Side-chain replacements in a minibinder against a SnoaL-like protein

The target is a bacterial SnoaL-like domain-containing protein. The site is a surface of helices and adjoining loops, where hydrophobic side chains and exposed backbone lie among positively charged residues.

Target sequence: MNTSDNKALVQHIHAELDKGNGQAFIDSLADDASWTLEGTTPWSRTYAGKEAIRDELIKPLFAQFAAPYASKTERIIAEDDRVVVLFSGDVPTKAGKRYNNRYCYVYRLEGGKVKELTEYFDTALVQQALEAPPAAAHAG

Starting minibinder, 79 residues: GYNMKIESKDDVREFLREQMPNNRFLYEDAKTAEELFDIFEEYFYPPGLSLVEDEEFLESFDANYDEVAKELIKEELNR

Predicted structure:
């Protein structure tokens, strides 16, 4: 796919996320996709494969939320096989915190699927608002 | 968020029916009503509504939630 096609795919993914549709993002992942959370938080690592992304990252994270996650896309920039999205999220947590992070997602597309995702975010907010991921979620 | 109006059984049904297709990855592997109830409580029953200042609103939601969840779970298991 060319750069314009890659940008359109990611625009669609994030337009659906902004409506509350997280399934569109999951469906866009290649089976061997990776998602890297940068930084040194307890959540910061590479999650390799669609199953690990679902079961070790997304499910444990969503279990901490007290309401549907709200997102708002701010800017999308594309070059070659990469698409960069600047966006914000906002959700109350079950622990009574507010998790309203701001993100820079760097997507790499291959064959019309998300092959790699690198996430930059406010690591101080993660430490303040989220509990560490549960050890049981890592079935390894 | 704050503008969500939950006043009736139909409102609760609409809220849950919107969440289900948007989040199928959370429940697609469940095989029993008990598993689906646990998933609904973990991910779709929004405890954040307990931060709403209107206790009568929260009681109205809770009175309708169990019945609607049972209905939607039954539909899901019959697909």
């Amino acid at each position: 796919m060319n750069t314009s096609d890659n940008k359109a795919l990611v625009q669609h993914i994030h337009a659906e996320l902004d409506k509350g549709n997280g399934q569109a993002f999951i469906d866009s992942l290649a089976d061997d996709a990776s998602w890297t959370l940068e930084g040194t938080t307890p959540w910061s690592r590479t999650y390799a494969g669609k199953e690990a992304i679902r079961d070790e990252l997304i499910k444990p994270l969503f279990a901490q939320f007290a309401a549907p996650y709200a997102s708002k896309t701010e800017r999308i920039i594309a070059e070659d096989d990469r698409v960069v999205v600047l966006f914000s999220g906002d959700v109350p947590t079950k622990a009574g915190k507010r998790y309203n992070n701001r993100y820079c997602y760097v997507y790499r597309l291959e064959g019309g699927k998300v092959k790699e995702l690198t996430e930059y975010f406010d690591t101080a907010l993660v430490q303040q608002a989220l509990e560490a991921p549960p050890a049981a979620a890592h079935a390894g | 968020g704050y503008n969500m109006k939950i006043e009736s059984k139909d409102d609760v049904r609409e809220f849950l029916r919107e969440q289900m297709p948007n989040n199928r990855f959370l429940y697609e592997d469940a095989k029993t009503a008990e598993e689906l109830f646990d998933i609904f409580e973990e991910y779709f029953y929004p405890p954040g509504l307990s931060l709403v200042e209107d206790e009568e609103f929260l009681e109205s939601f809770d009175a309708n939630y169990d019945e609607v969840a049972k209905e939607l779970i039954k539909e899901e298991l019959n697909r």

All structures and outcomes here are computed predictions, not measurements from an assay.

In the starting model, binder N22, R24 and F25 hydrogen-bond to the target stretch from G20 to Q23, and binder E28 and D29 form salt bridges with target R54. The binder's second helix lies along target F62, A63, A66 and K94. Each candidate makes one replacement in the running best, which is initially the starting design.

1. R24M replaces a binder loop arginine whose backbone hydrogen-bonds to target Q23. The variant's predicted engagement with the target fades sharply, and no reliable bound arrangement emerges. Methionine can offer the same backbone bond, so the arginine side chain may matter for another reason, such as its charge or its support of the loop.

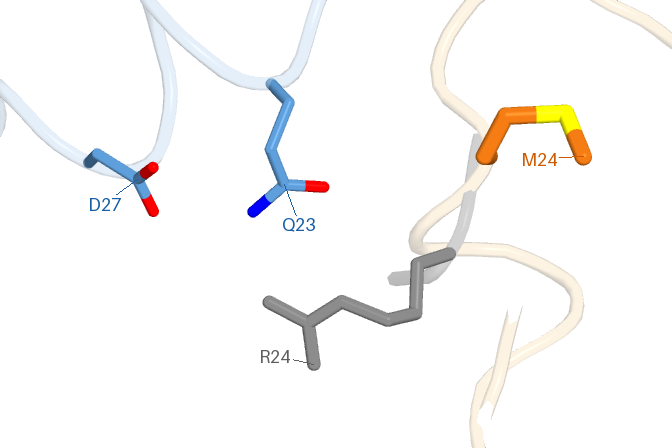
R24M beside target Q23 and D27, with the old side chain in gray, the new one in orange and target residues in blue. In every panel, a dashed line is a polar contact in that particular model; the text goes by what most predictions agree on, which may be fewer bonds.

2. R24L puts a branched hydrophobic residue at the same backbone contact with target Q23. Benchmarked against the running best, the variant ranks far lower for predicted binding. Its position on the target is also uncertain. Both replacements exchange a charged group for a nonpolar one, which this loop position seems to tolerate poorly.

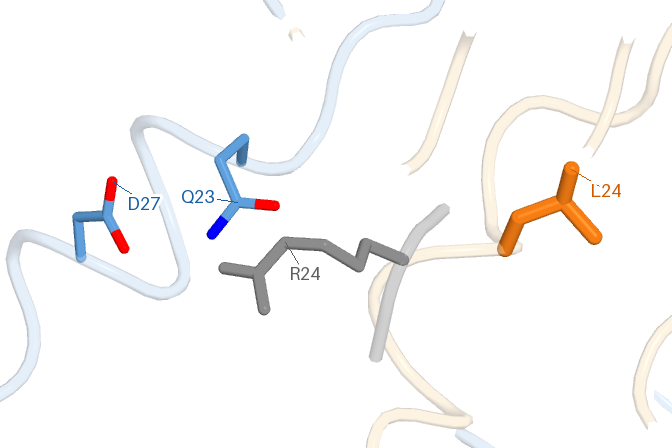
R24L with target Q23 and D27.

3. Y43H changes a tyrosine in the binder's second helix that rests against target F62 and A63 and hydrogen-bonds to the backbone of target K59. The expected effect on affinity is detrimental. Histidine keeps the packing but loses the hydrogen bond. Binder F15 and Q19 also leave target P68, and binder E42 loses its salt bridge to target K94. A smaller, more polar ring probably suits this hydrophobic patch less well.

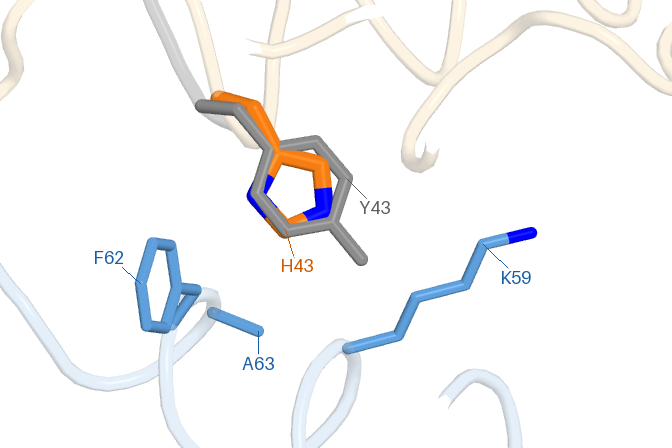
Y43H with target K59, F62 and A63.

4. L26W enlarges a binder loop leucine that only grazes target K59 and F62. Placed in the running best, it shifts modelled binding very unfavorably. The complex cannot be modelled with confidence. The bulky indole may not fit between the loop and the target helix.

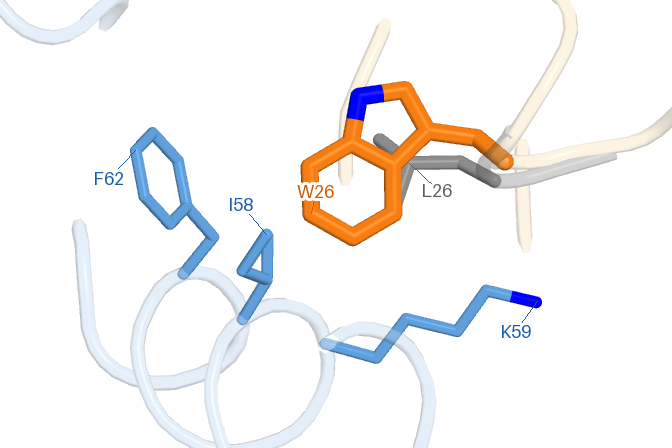
L26W with target I58, K59 and F62.

5. E42W replaces a glutamate in the binder's second helix that contacts target A63 and holds target K94 through a salt bridge and a backbone hydrogen bond. Engagement with the target is predicted to fade, and the variant has no dependable placement. Tryptophan cannot pair with the lysine's charge, although its bulk could equally be the cause.

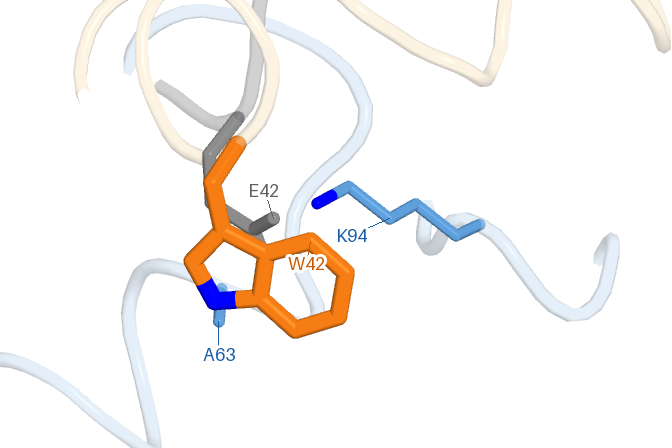
E42W with target A63 and K94.

6. L26Q substitutes a polar amide for the binder leucine at the edge of target K59 and F62. Against the running best, the variant ranks far lower for computed binding, and its contacts cannot be reliably assigned. Since both a larger and a more polar residue do badly, leucine may help shape the loop despite its slight contact with the target.

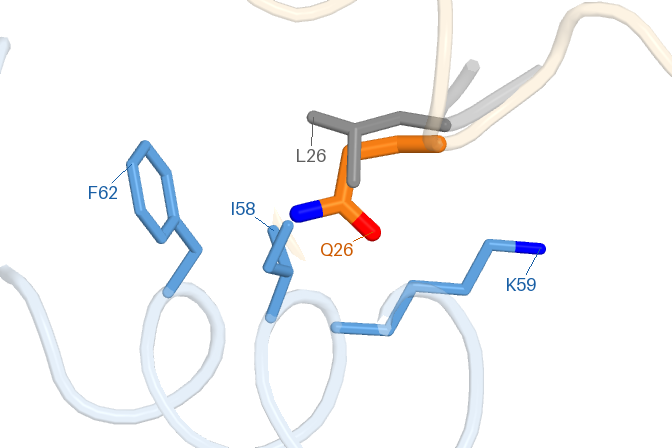
L26Q with target I58, K59 and F62.

7. Y43R puts a positive charge where the binder tyrosine meets target K59, F62 and A63. The predicted effect on affinity is strongly detrimental, with no convincing bound structure. Arginine is probably a poor partner for the nonpolar surface, and target K59 may repel it.

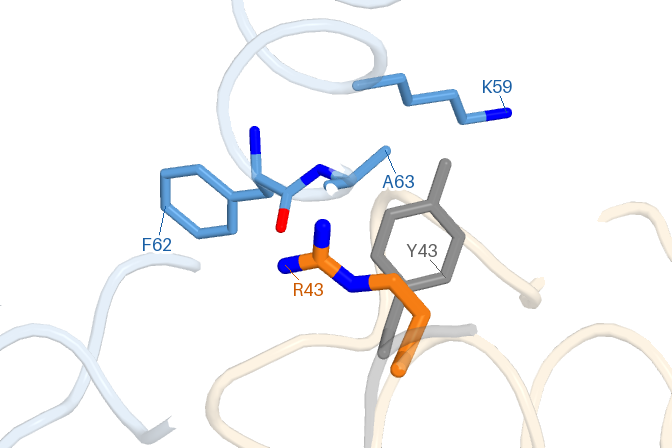
Y43R, laid onto the earlier design's pose, with target K59, F62 and A63.

8. Y43D brings a short, negative side chain to the same contact with target K59, F62 and A63. In the running best, it causes a large unfavorable shift in predicted binding. The binder's placement is again unresolved. Neither charge is accepted, which suggests that the cost lies in covering a hydrophobic patch with a charged group.

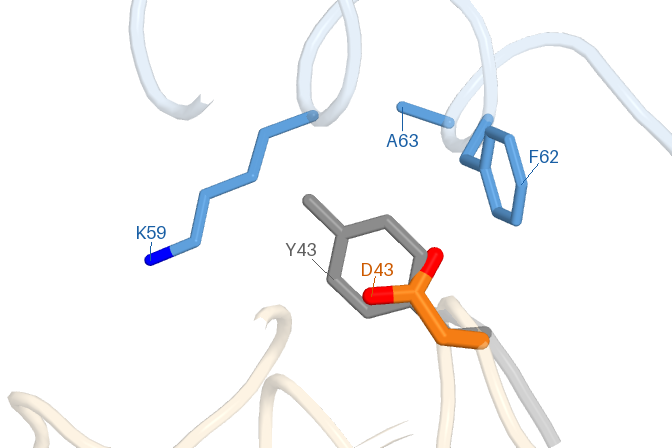
Y43D with target K59, F62 and A63.

9. F57I changes a phenylalanine in the binder's third helix that makes no lasting contact with the target. Predicted engagement intensifies, and the replacement is carried forward. Isoleucine also stays off the target, but binder L51 gains a contact with target P92 while binder P47 loses one with target K94. Repacking within the binder may adjust how its second helix sits.

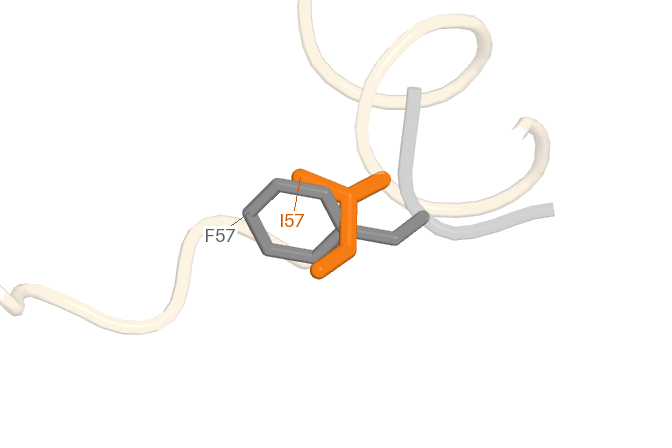
F57I, with no target residue close enough to be drawn.

10. F25M replaces a binder loop phenylalanine that nestles among target Q23, I26, R54, I58 and F62, with its backbone bonded to Q23. Benchmarked against the running best, the variant ranks lower for modelled binding. Methionine keeps all these contacts except F62. Binder S50 gains a hydrogen bond to the backbone of target A66, and binder L51 moves from target P92 to A67. The flexible chain may seat the binder differently, but the contacts do not establish a cause.

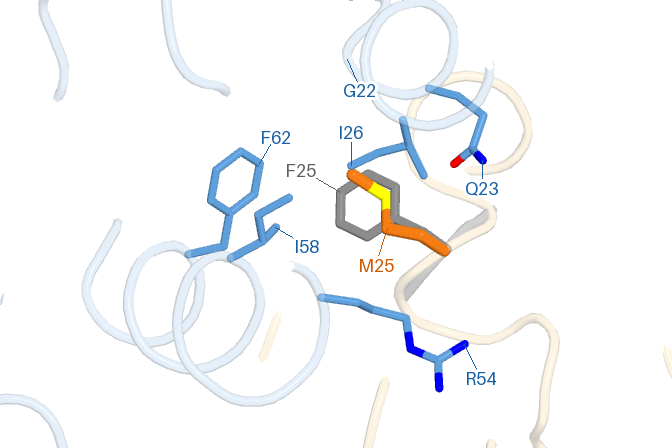
F25M with target G22, Q23, I26, R54, I58 and F62.

11. N22Y alters an asparagine in the binder's first helix that lies against target G20 and N21, hydrogen-bonds to the G20 backbone, and pairs its own backbone with that of target G22 and Q23. Little or no effect on affinity is expected, and asparagine stays. Tyrosine loses the bond to G20 but retains the packing and backbone pairing, which appear to matter more.

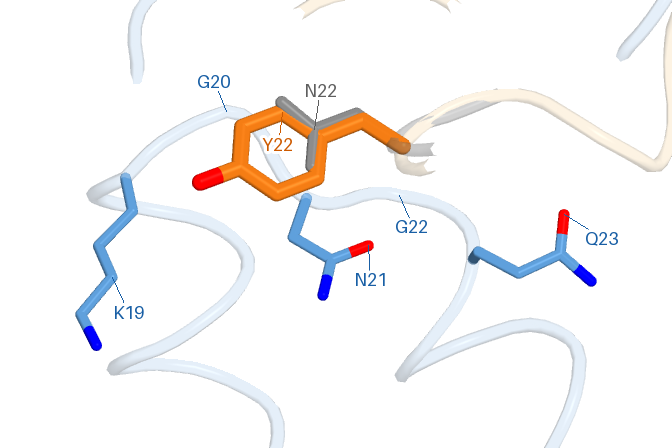
N22Y with target K19, G20, N21, G22 and Q23.

12. P21S replaces a proline in the binder's first helix that lightly brushes target N21 and Q23. Placed in the running best, it shifts predicted binding favorably and is kept alongside F57I. Serine makes the same marginal contacts, so these do not explain the gain. Removing proline's backbone constraint may help neighboring binder N22 settle against the target.

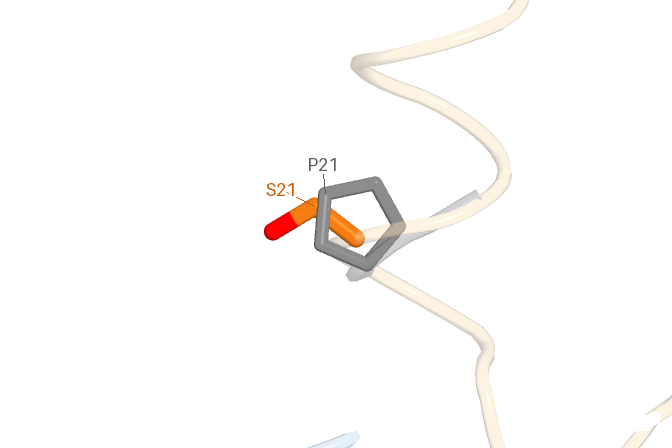
P21S, with no target residue near enough to be shown.

13. F25T puts a small, branched residue in place of the binder ring that contacts target Q23, I26, R54, I58 and F62. Modelled engagement remains about steady, and phenylalanine is retained. Threonine keeps only the backbone bond to Q23 and the packing against I26, and binder E28 loses its salt bridge to target R54. The contacts do not explain why this is tolerated when methionine is not, although the binder now also carries P21S.

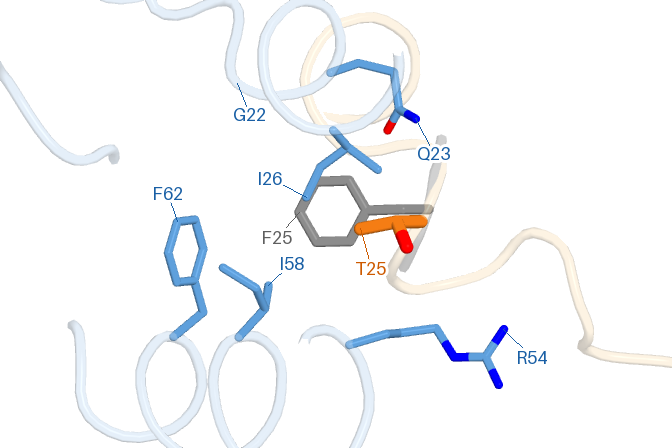
F25T with target G22, Q23, I26, R54, I58 and F62.

14. P46E changes a proline in the binder's second helix that just reaches target A66. The predicted effect on affinity is strongly beneficial, and the replacement joins F57I and P21S. Glutamate lies against target K94. Binder P47 gains contacts with target A67 and P68, and binder F25 with target G22, while binder G48 loses its backbone bond to target A66. The negative charge probably complements the lysine, though no salt bridge is modelled, and removing proline may also relax the helix.

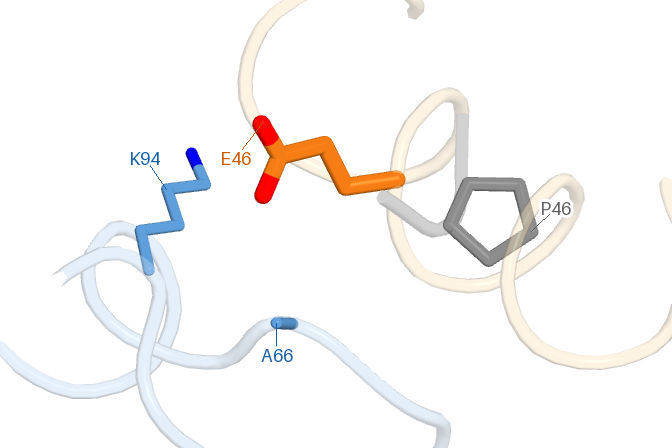
P46E with target A66 and K94.

15. Y43L replaces the binder tyrosine that now presses against target K59, F62 and A63 and still bonds to the K59 backbone. In the running best, it leaves predicted binding about where it was and is not adopted. Leucine keeps the packing without the hydrogen bond, and binder L26 gains a contact with target I58. Binder N22 loses its backbone bond to target Q23, binder F25 its contact with target F62, and binder E28 its salt bridge to target R54. Taken with the histidine, arginine and aspartate results, this suggests that hydrophobic character matters more here than the hydroxyl group.

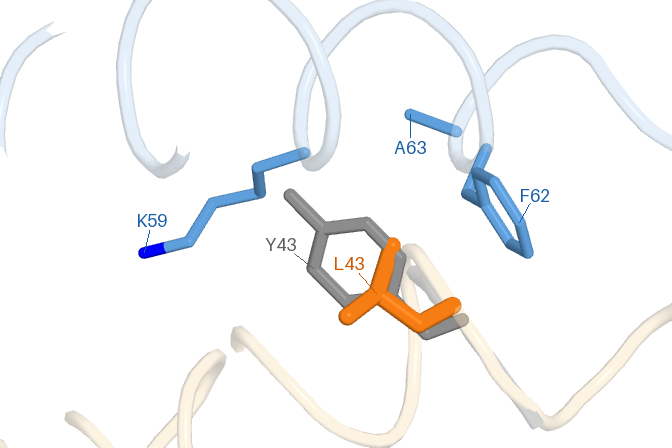
Y43L with target K59, F62 and A63.

16. S21K introduces a long, charged side chain where the binder serine skims target N21 and Q23. Engagement is expected to remain roughly steady, so serine stays. Lysine is just as peripheral. This fits the idea that the earlier gain comes from removing proline more than from any property of serine.

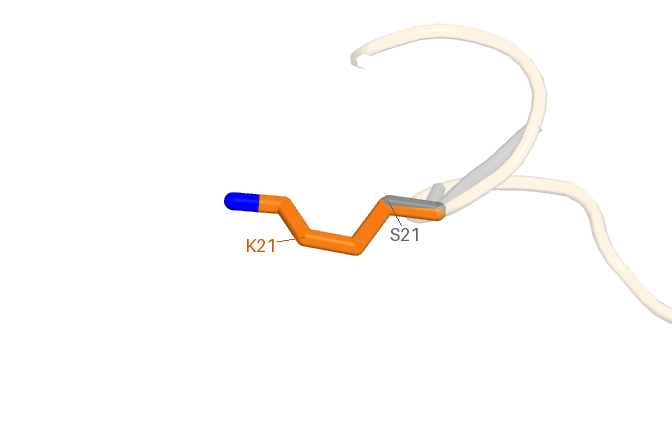
S21K, with no target residue close enough to be drawn.

17. F25Y adds a hydroxyl group to the binder ring surrounded by target G22, Q23, I26, R54, I58 and F62. The variant ranks about equally with the running best for predicted binding and is not carried forward. Tyrosine keeps the backbone bond to Q23 and most of the packing but loses G22 and F62, while binder L26 gains a contact with target K59. The site seems to accommodate the hydroxyl without benefiting from it.

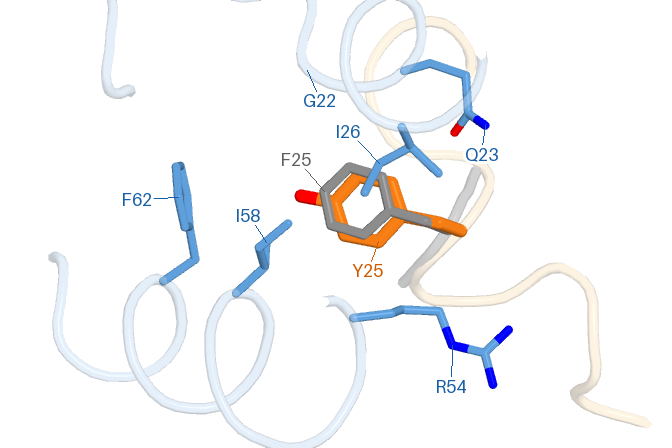
F25Y with target G22, Q23, I26, R54, I58 and F62.

18. Y65F removes the hydroxyl from a tyrosine in the binder's third helix that has no persistent target contact. No appreciable effect on affinity is expected, and tyrosine remains. Phenylalanine likewise stays clear of the target, and the shared ring probably preserves any packing within the binder.

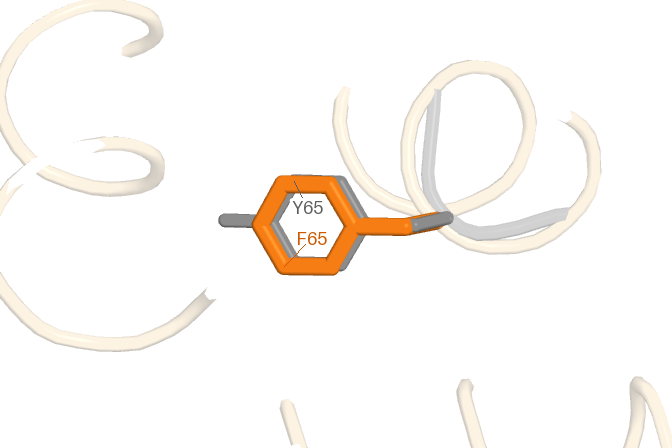
Y65F, with no target residue near enough to be shown.

19. F25K substitutes lysine for the binder phenylalanine among target G22, Q23, I26, R54, I58 and F62. Placed in the running best, it shifts computed binding very unfavorably and is discarded. No trustworthy bound arrangement is found. Lysine is the only charged residue tried here, and it is probably costly to place between target I26 and I58, close to the like charge of target R54.

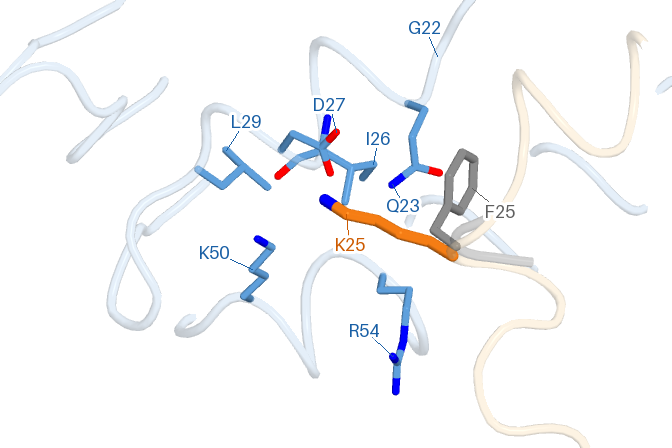
F25K, laid onto the earlier design's pose, with target G22, Q23, I26, D27, L29, K50 and R54.

The best design overall is P21S+P46E+F57I. It ranks far above the starting design for predicted binding, and its interface is modelled with confidence.

Final sequence: GYNMKIESKDDVREFLREQMSNNRFLYEDAKTAEELFDIFEEYFYEPGLSLVEDEEILESFDANYDEVAKELIKEELNR

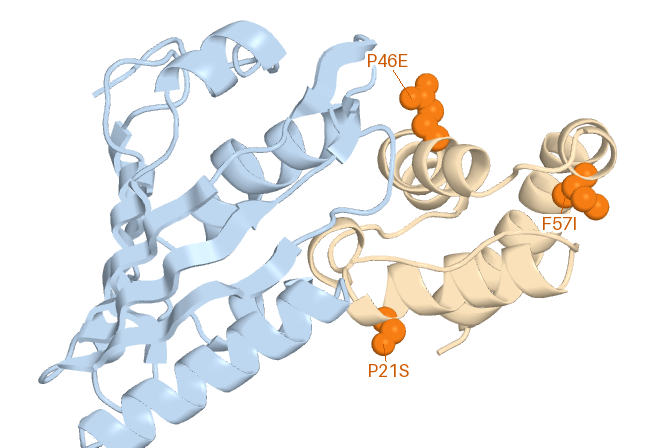
The whole final complex, with the target in pale blue, the binder in pale orange and the side chains that differ from the start as orange spheres.

The predictions favor a binder that combines backbone hydrogen bonds, uncharged packing residues and acidic side chains beside the target's positive charges. Binder positions 22, 24 and 25 supply the backbone bonds to target G22 and Q23, with either asparagine or tyrosine accepted at 22. At binder position 25, facing target I26, phenylalanine, tyrosine and threonine serve comparably, while methionine does less well. Binder position 43 favors tyrosine or leucine against target F62 and A63.

Around these residues, binder E28 and D29 pair with target R54, although the E28 bridge appears dispensable. Glutamate is favored at binder positions 42 and 46, next to target K94. Binder Y2, P47, S50 and L51 cover the target loop from A66 to P68, but their preferences are untested. The predictions also favor serine or lysine over proline at binder position 21, and isoleucine over phenylalanine at 57, away from the interface.

The binder changes to avoid, according to the predictions, are lysine at 25, histidine or a charged residue at 43, tryptophan at 42, nonpolar replacements for R24, and bulky or polar replacements for L26.